Student: Which surface does this 71-residue minibinder cover on the antibiotic biosynthesis monooxygenase from Nevskiaceae?

The target is: MASASVHPPASLSDAAAPQFAVLYQWSVKPGEVRNFVAAWTELTERIRVRFGSGGSRLHRSMQGTWIAYAQWPSQAASEAMSELLSQEGPLDPALRDRFLATIDDTWAPVLLSVHKDLLS

The starting binder is: QPPPLPSLKISRAELEAMLAGDEEAIRRYAARLEEETGPPSGLSDEELLRRLSRLFIFFGLPPAFRRLRRR

Co-folded model of the target and the binder:
């Protein structure tokens, strides 16, 4: 399965780099970590395949919450996904319900303009 | 210890109320979002709606959200 990856330029803003990123955070119910990771993975891959996101990484923080970093080629690409989902509903209602069942708290997403990208 | 990310925590109960279409729950989240993350002058209605919708990417946009836009 191909991974969409944009390599940063060696100089300032010479080539296409991801321009936008979103941080998501959740707390996961005790005993639900495997189910959370499976559902997050399926949802995230469905989003990537359908909408062309730039990649995502799931982390467990030292405070025990779970944080996902998601890159997008542009803010507009991410907003187009949000608009389409608002018209059509969730991509997979059963998968969404499985994901929702695994979490306790959620946090408002943090929107980021990517200023410099040195990830490899 | 590095500081945690600046972000609004939303309880399970608050999330469930918003997903069920409780307009007051959505308005409370909007007020918190603007207060905690917006500029002192406030956000335009359009910008606020865009930021509000981001919460629901994994959950689906509640029907009451569209009614808020029309007000």
């Amino acid at each position: 399965m191909a991974s969409a990856s944009v390599h940063p330029p060696a100089s300032l803003s010479d080539a296409a780099a991801p321009q936008f990123a979103v941080l998501y955070q959740w707390s996961v119910k005790p005993g639900e970590v495997r189910n959370f990771v499976a559902a997050w993975t399926e949802l995230t891959e469905r989003i990537r395949v359908r909408f062309g996101s730039g990649g995502s990484r799931l982390h467990r923080s030292m405070q025990g919450t779970w944080i996902a970093y998601a890159q997008w080629p542009s803010q507009a690409a991410s907003e187009a996904m949000s608009e389409l989902l608002s018209q059509e509903g969730p991509l997979d209602p059963a998968l969404r319900d499985r994901f929702l069942a695994t979490i306790d708290d959620t946090w408002a997403p943090v929107l980021l303009s990517v200023h410099k990208d040195l990830l490899s | 210890q590095p500081p945690p990310l600046p972000s609004l925590k939303i309880s399970r109960a608050e999330l469930e109320a918003m997903l069920a279409g409780d307009e007051e729950a959505i308005r409370r989240y909007a007020a918190r979002l603007e207060e905690e993350t917006g500029p002192p002058s406030g956000l335009s209605d359009e910008e606020l709606l865009r930021r509000l919708s981001r919460l629901f990417i994994f959950f689906g946009l509640p029907p009451a959200f569209r009614r808020l836009r029309r007000r």

Tutor: It covers an exposed strand edge, a hydrophobic pocket between sheet and helices, and a polar rim. All structures and outcomes here are computed, and none is measured. Mutations are in the binder, and the residues they touch are the target's. Each trial builds on the best design so far, the template.

Student: Trial 1 makes I10V and F58G. I10 touches target T106 and A108; F58, in a loop, touches Y24, W26, L43 and F99. Would the variant bind better or worse?

Tutor: Better, by prediction, so it becomes the template. V10 keeps the backbone hydrogen bond to T106, G58 makes one to L91, and binder I57 takes over contacts with W26, L43 and F99. Glycine may let the loop resettle, though neither mutation is tested alone.

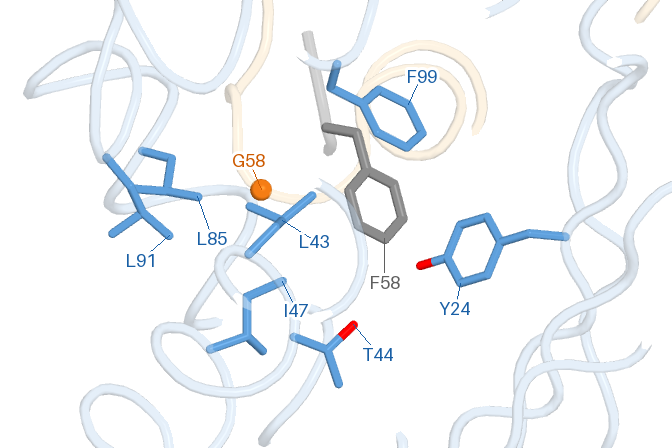
F58G near target Y24, L43 and L91, with the old side chain gray, the new residue orange and target residues blue. Each close-up shows one of several predicted models, with close polar atoms joined by dashes; some don't hold up in repeat predictions, and the text doesn't count them.

Student: Trial 2 makes P4W and L8R. P4 has no lasting contact, and L8 pairs backbones with target A108. Does the modelled complex tighten or loosen?

Tutor: It loosens greatly. W4 finds no partner and R8 keeps the backbone bond, so these contacts leave the loss unexplained.

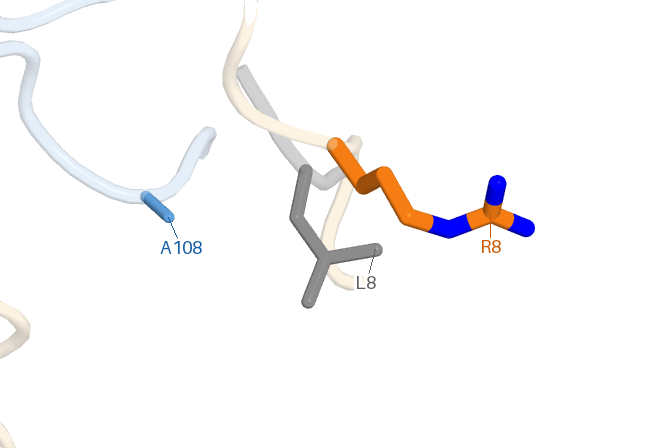
L8R beside target A108.

Student: Trial 3 makes I57F and R66Y. I57 sits against target Y24, W26, L43 and F99, while R66 grazes S86 and Q87. How does predicted affinity compare?

Tutor: It falls short of the template. F57 adds W40 and I47, and Y66 bonds to the backbone of S86 and Q87, but binder L61 loses its bond to S86. The larger ring may crowd the pocket, or tyrosine may disturb the rim.

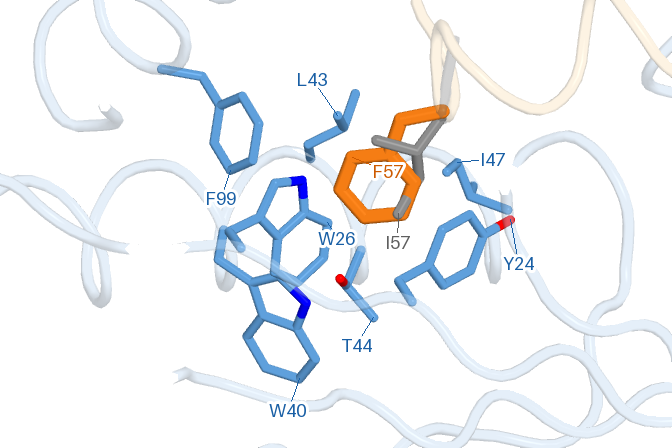
I57F among target Y24, W26, W40, L43, I47 and F99.

Student: Trial 4 makes R51E and L61M. R51 rests on target L111, and L61's backbone bonds to S86. Would this be a step backward?

Tutor: Yes, predicted binding worsens sharply. E51 hardly reaches L111, and M61 touches S86 without the hydrogen bond. Either loss could matter.

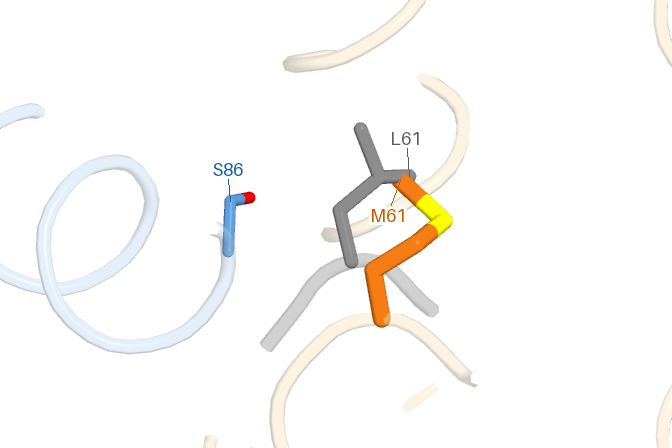
L61M beside target S86.

Student: Trial 5 makes I57Q alone, in the pocket of target Y24, W26, L43 and F99. What does it do to the interaction?

Tutor: It greatly loosens the modelled interaction. Q57 retains only Y24 and L43. Burying an amide without hydrogen-bond partners is probably costly.

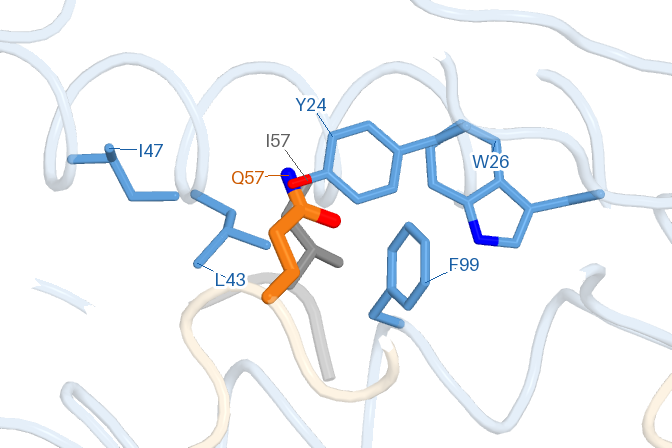
I57Q among target Y24, W26, L43 and F99.

Student: Trial 6 makes L5R and Y29F. L5 lies on target L23 and V110, and Y29 on A108. Better or worse than the template?

Tutor: Worse, in the prediction. R5 has no stable contact and F29 only brushes A108. Arginine probably suits that nonpolar patch poorly, but the missing hydroxyl may also count.

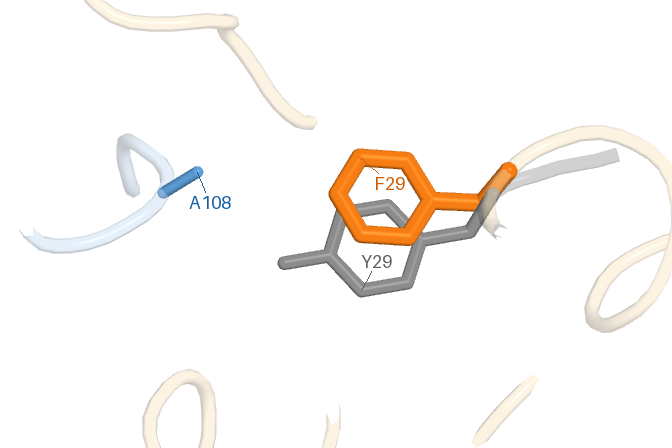
Y29F beside target A108.

Student: Trial 7 makes L8V and S11P. L8 bonds to target A108, and S11, in the binder's strand, skims D104 and D105. Tighter or looser?

Tutor: Neither; the modelled complex holds about equally, and the template stays. V8 keeps the backbone bond and P11 brushes D105, so both seem compatible with the strand pairing.

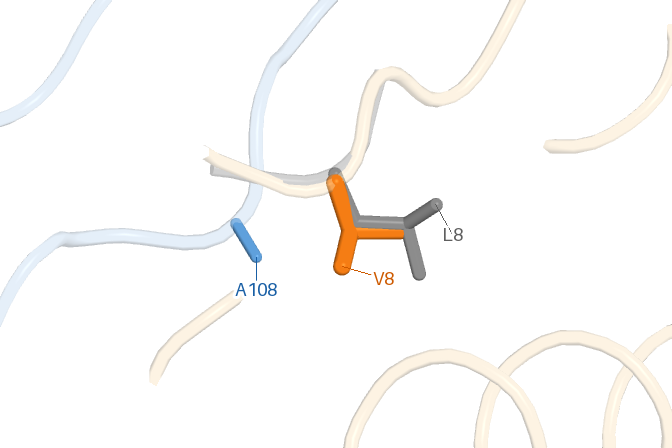
L8V beside target A108.

Student: Trial 8 makes L8N alone, at that backbone contact with target A108. How does its affinity compare?

Tutor: It is predicted to fall far short. N8 keeps the bond and rests against A108, so the local contacts don't explain it. With valine tolerated, I infer that this position needs a nonpolar side chain, which also fits trial 2.

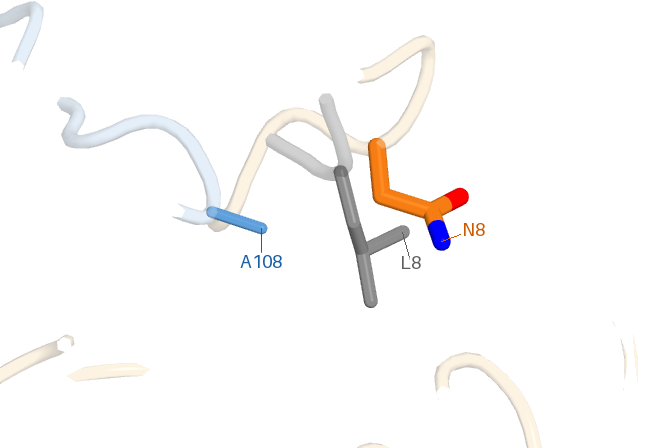
L8N beside target A108.

Student: Trial 9 makes L5Y and L8R, replacing the leucine on target L23 and V110 and the one at A108. Is that a step backward?

Tutor: Yes, a large one in predicted binding. Y5 adds a hydrogen bond to Q25's backbone and R8 keeps its own to A108, but binder I57, F59 and L61 each lose a contact. A polar residue at position 8 is again a suspect.

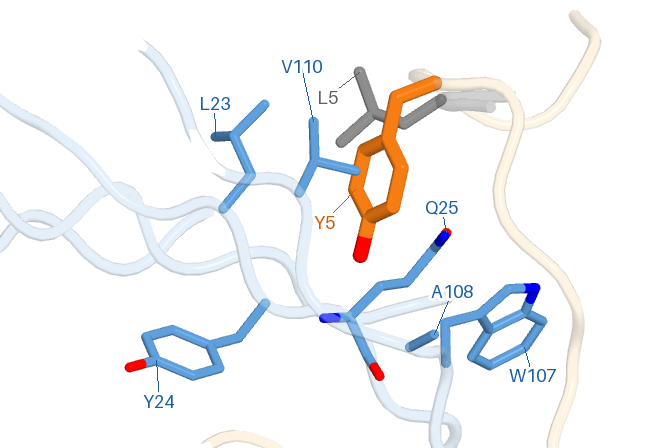
L5Y near target L23, Q25 and V110.

Student: Trial 10 makes P6S and F59Q. P6 grazes target V110, and F59 touches L43, P90, R96, F99 and L100. What happens to the interaction?

Tutor: It tightens in the model, and both mutations enter the template. S6 makes only glancing contacts, while Q59 keeps P90 and hydrogen-bonds to R96. An amide may suit this charged pocket edge, although its effect isn't isolated.

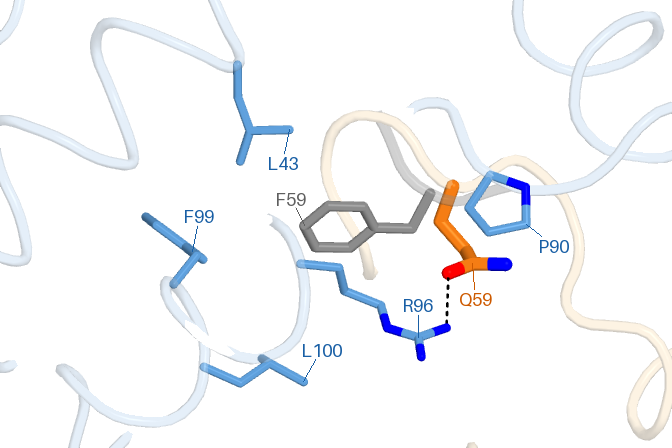
F59Q near target P90, R96, F99 and L100.

Student: Trial 11 makes L15I and L19A in the first helix, where L15 touches target T106 and L19 touches R96. Would it bind better or worse?

Tutor: Much worse, by prediction. I15 still meets T106, but A19 scarcely reaches R96 or L100. Alanine may leave a gap, and beta-branched isoleucine may strain the helix.

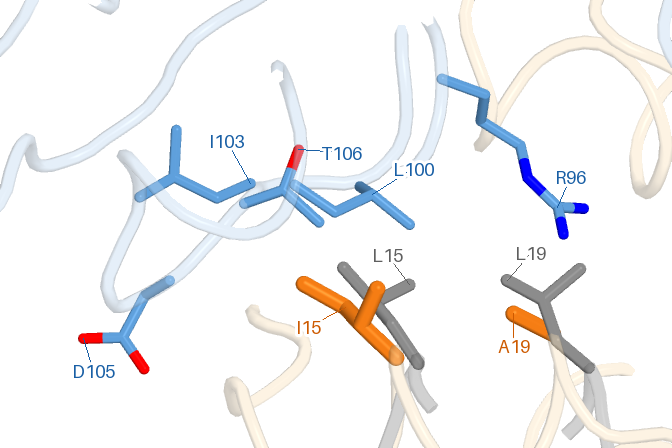
L15I and L19A near target R96, L100 and T106.

Student: Trial 12 makes L5M and S11A. L5 now touches target L23 and I67, and S11 skims D104 and D105. Does the modelled complex tighten or loosen?

Tutor: It loosens markedly. M5 lies on L23 and V110, and A11 sits much as serine does. Farther off, binder G58, Q59 and L61 lose hydrogen bonds, for no evident local reason.

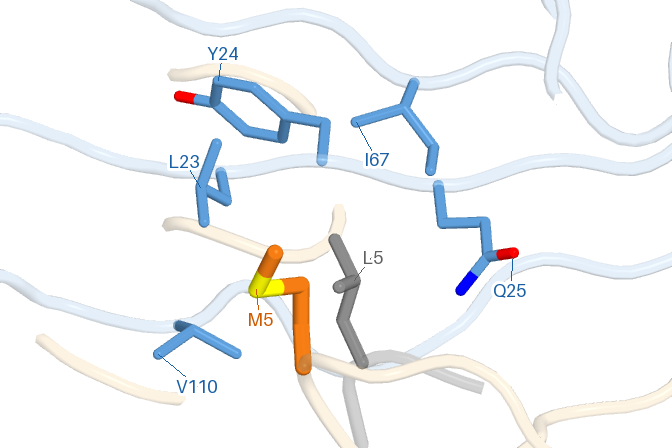
L5M near target L23, I67 and V110.

Student: Trial 13 makes P4H and R12V. P4 grazes target Q25. R12 touches A101, bonds to I103 and salt-bridges D104, but lies near positive K29. How does predicted affinity compare?

Tutor: It closely matches the template, which stays. H4 has no lasting contact; V12 meets L100, I103 and D104 and keeps a backbone bond to D104. Packing and relief from repulsion may offset the lost salt bridge.

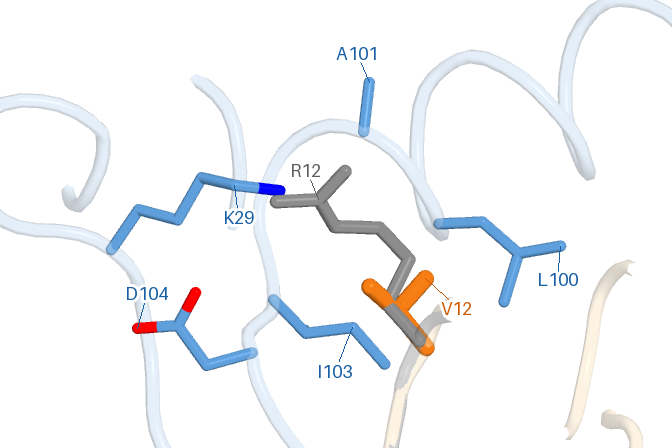
R12V near target K29, L100, I103 and D104.

Student: Trial 14 makes F56R and R66Y. F56 has no persistent target contact, and R66 brushes S86. Would this set the binder back?

Tutor: Yes, predicted binding worsens greatly. The variant cannot be placed reliably, so its contacts are unknown. F56 might support the binder's loop, but R66Y also appears in an earlier loss.

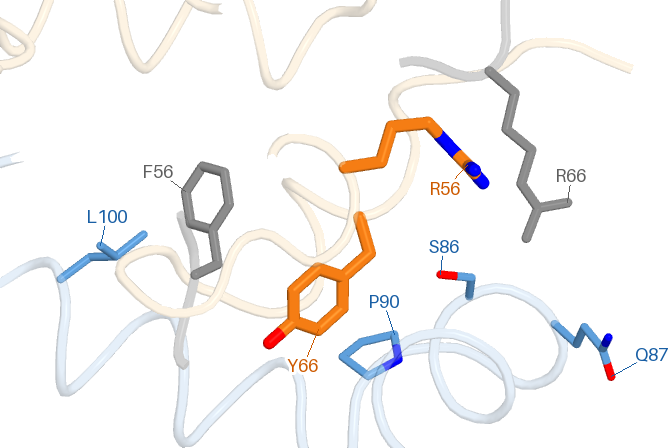
R66Y and F56R laid onto the earlier design's pose, near target S86, Q87, P90 and L100.

Student: Trial 15 makes Q59F and G60P. Q59 touches target P90 and bonds to R96; G60 skims S82, L85 and S86. What does that do to the interaction?

Tutor: It loosens it substantially in the model. F59 rests on R96 and P60 on L85, G89 and P90, but the hydrogen bonds to R96 and L91 disappear. Proline may restrict the loop's shape.

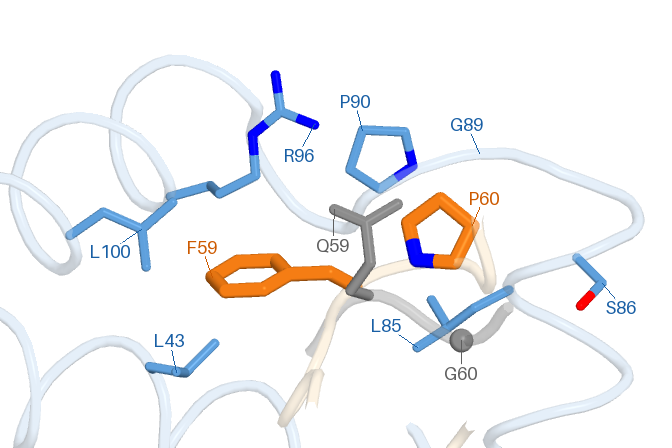
Q59F and G60P near target L85, G89, P90 and R96.

Student: Trial 16 makes I57Q in the current template, where I57 touches target Y24, W26 and L43. Better or worse here?

Tutor: Far worse, again by prediction. Q57 loses L43, and binder G58 loses its bond to L91. The same result in two backgrounds suggests that the pocket needs a hydrophobic occupant.

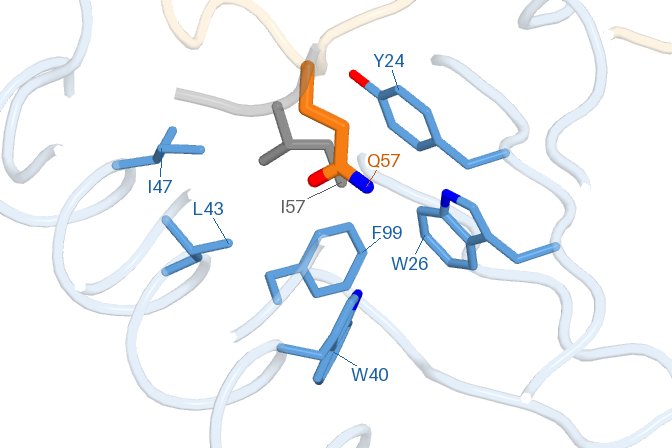
I57Q among target Y24, W26 and L43.

Student: Trial 17 makes R12D and Y29F. R12 lies near target K29 and salt-bridges D104, and Y29 touches A108. Tighter or looser?

Tutor: The computed complex is looser. D12 gains a salt bridge to K29 but faces negative D104, and F29 leaves A108. Repulsion may contribute, as may Y29F, which trial 6 shares.

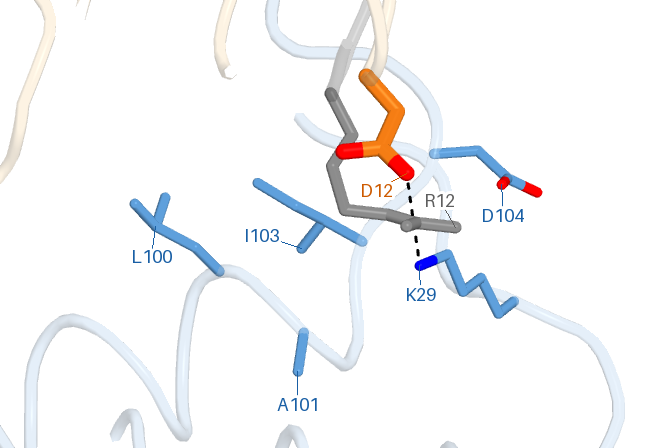
R12D near target K29 and D104.

Student: Trial 18 makes R54Y in the third helix. R54 touches target F20 and L111 and hydrogen-bonds to S78. How does predicted affinity compare?

Tutor: It outperforms the template and replaces it. Y54 keeps those contacts, adds V22 and P109, and hydrogen-bonds to E79. The ring probably suits the nonpolar patch while the hydroxyl reaches its polar border.

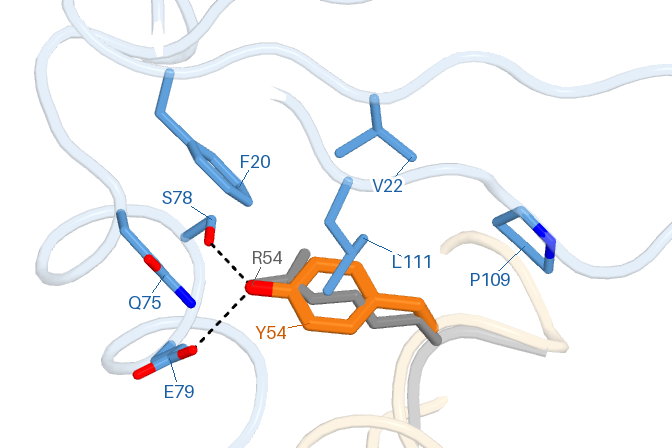
R54Y among target F20, V22, S78, E79, P109 and L111.

Student: Trial 19 makes L8V and E24A. L8 rests on target A108 and bonds to its backbone; E24 has no regular partner. Is this a step backward?

Tutor: No, predicted binding more or less stands still, and the template stays. V8 keeps both contacts and A24 makes none that lasts, again suggesting that valine can stand in for leucine.

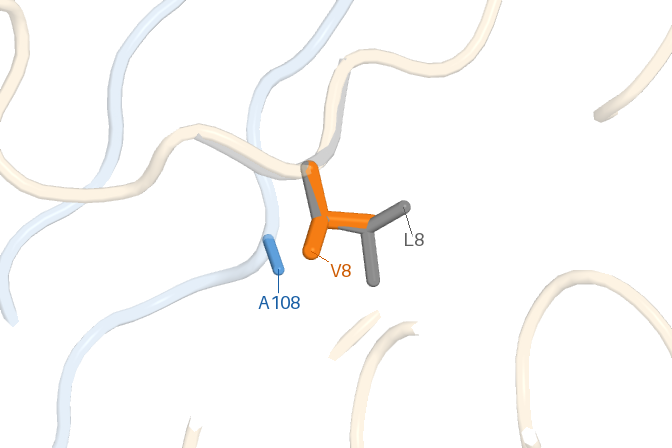
L8V beside target A108.

Student: Which design comes out best?

Tutor: The one from trial 18, predicted to bind far better than the start. It carries P6S, I10V, R54Y, F58G and F59Q.

Its sequence is: QPPPLSSLKVSRAELEAMLAGDEEAIRRYAARLEEETGPPSGLSDEELLRRLSYLFIGQGLPPAFRRLRRR

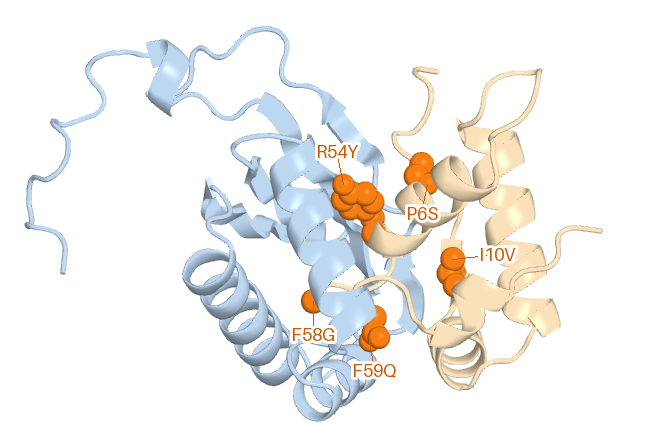
The final complex, with the target pale blue, the binder pale orange and side chains differing from the start as orange spheres.

Student: What does this target want from a binder?

Tutor: The predictions favor isoleucine at binder position 57, in the pocket of target Y24, W26 and L43, and tyrosine at 54, spanning a nonpolar patch and target S78 and E79. Binder positions 8, 10 and 12 hold the strand edge through backbone bonds, with leucine or valine preferred at 8. With less certainty, since these mutations come in pairs, they favor glycine at 58 against target L91, glutamine at 59 against target R96, and keeping binder L5, L15, L19, Y29, F56 and G60.

They argue most clearly against polar side chains at 57 and 8. Changes that break the binder loop's hydrogen bonds to target S86, L91 and R96 also look worth avoiding, even when they add contacts elsewhere.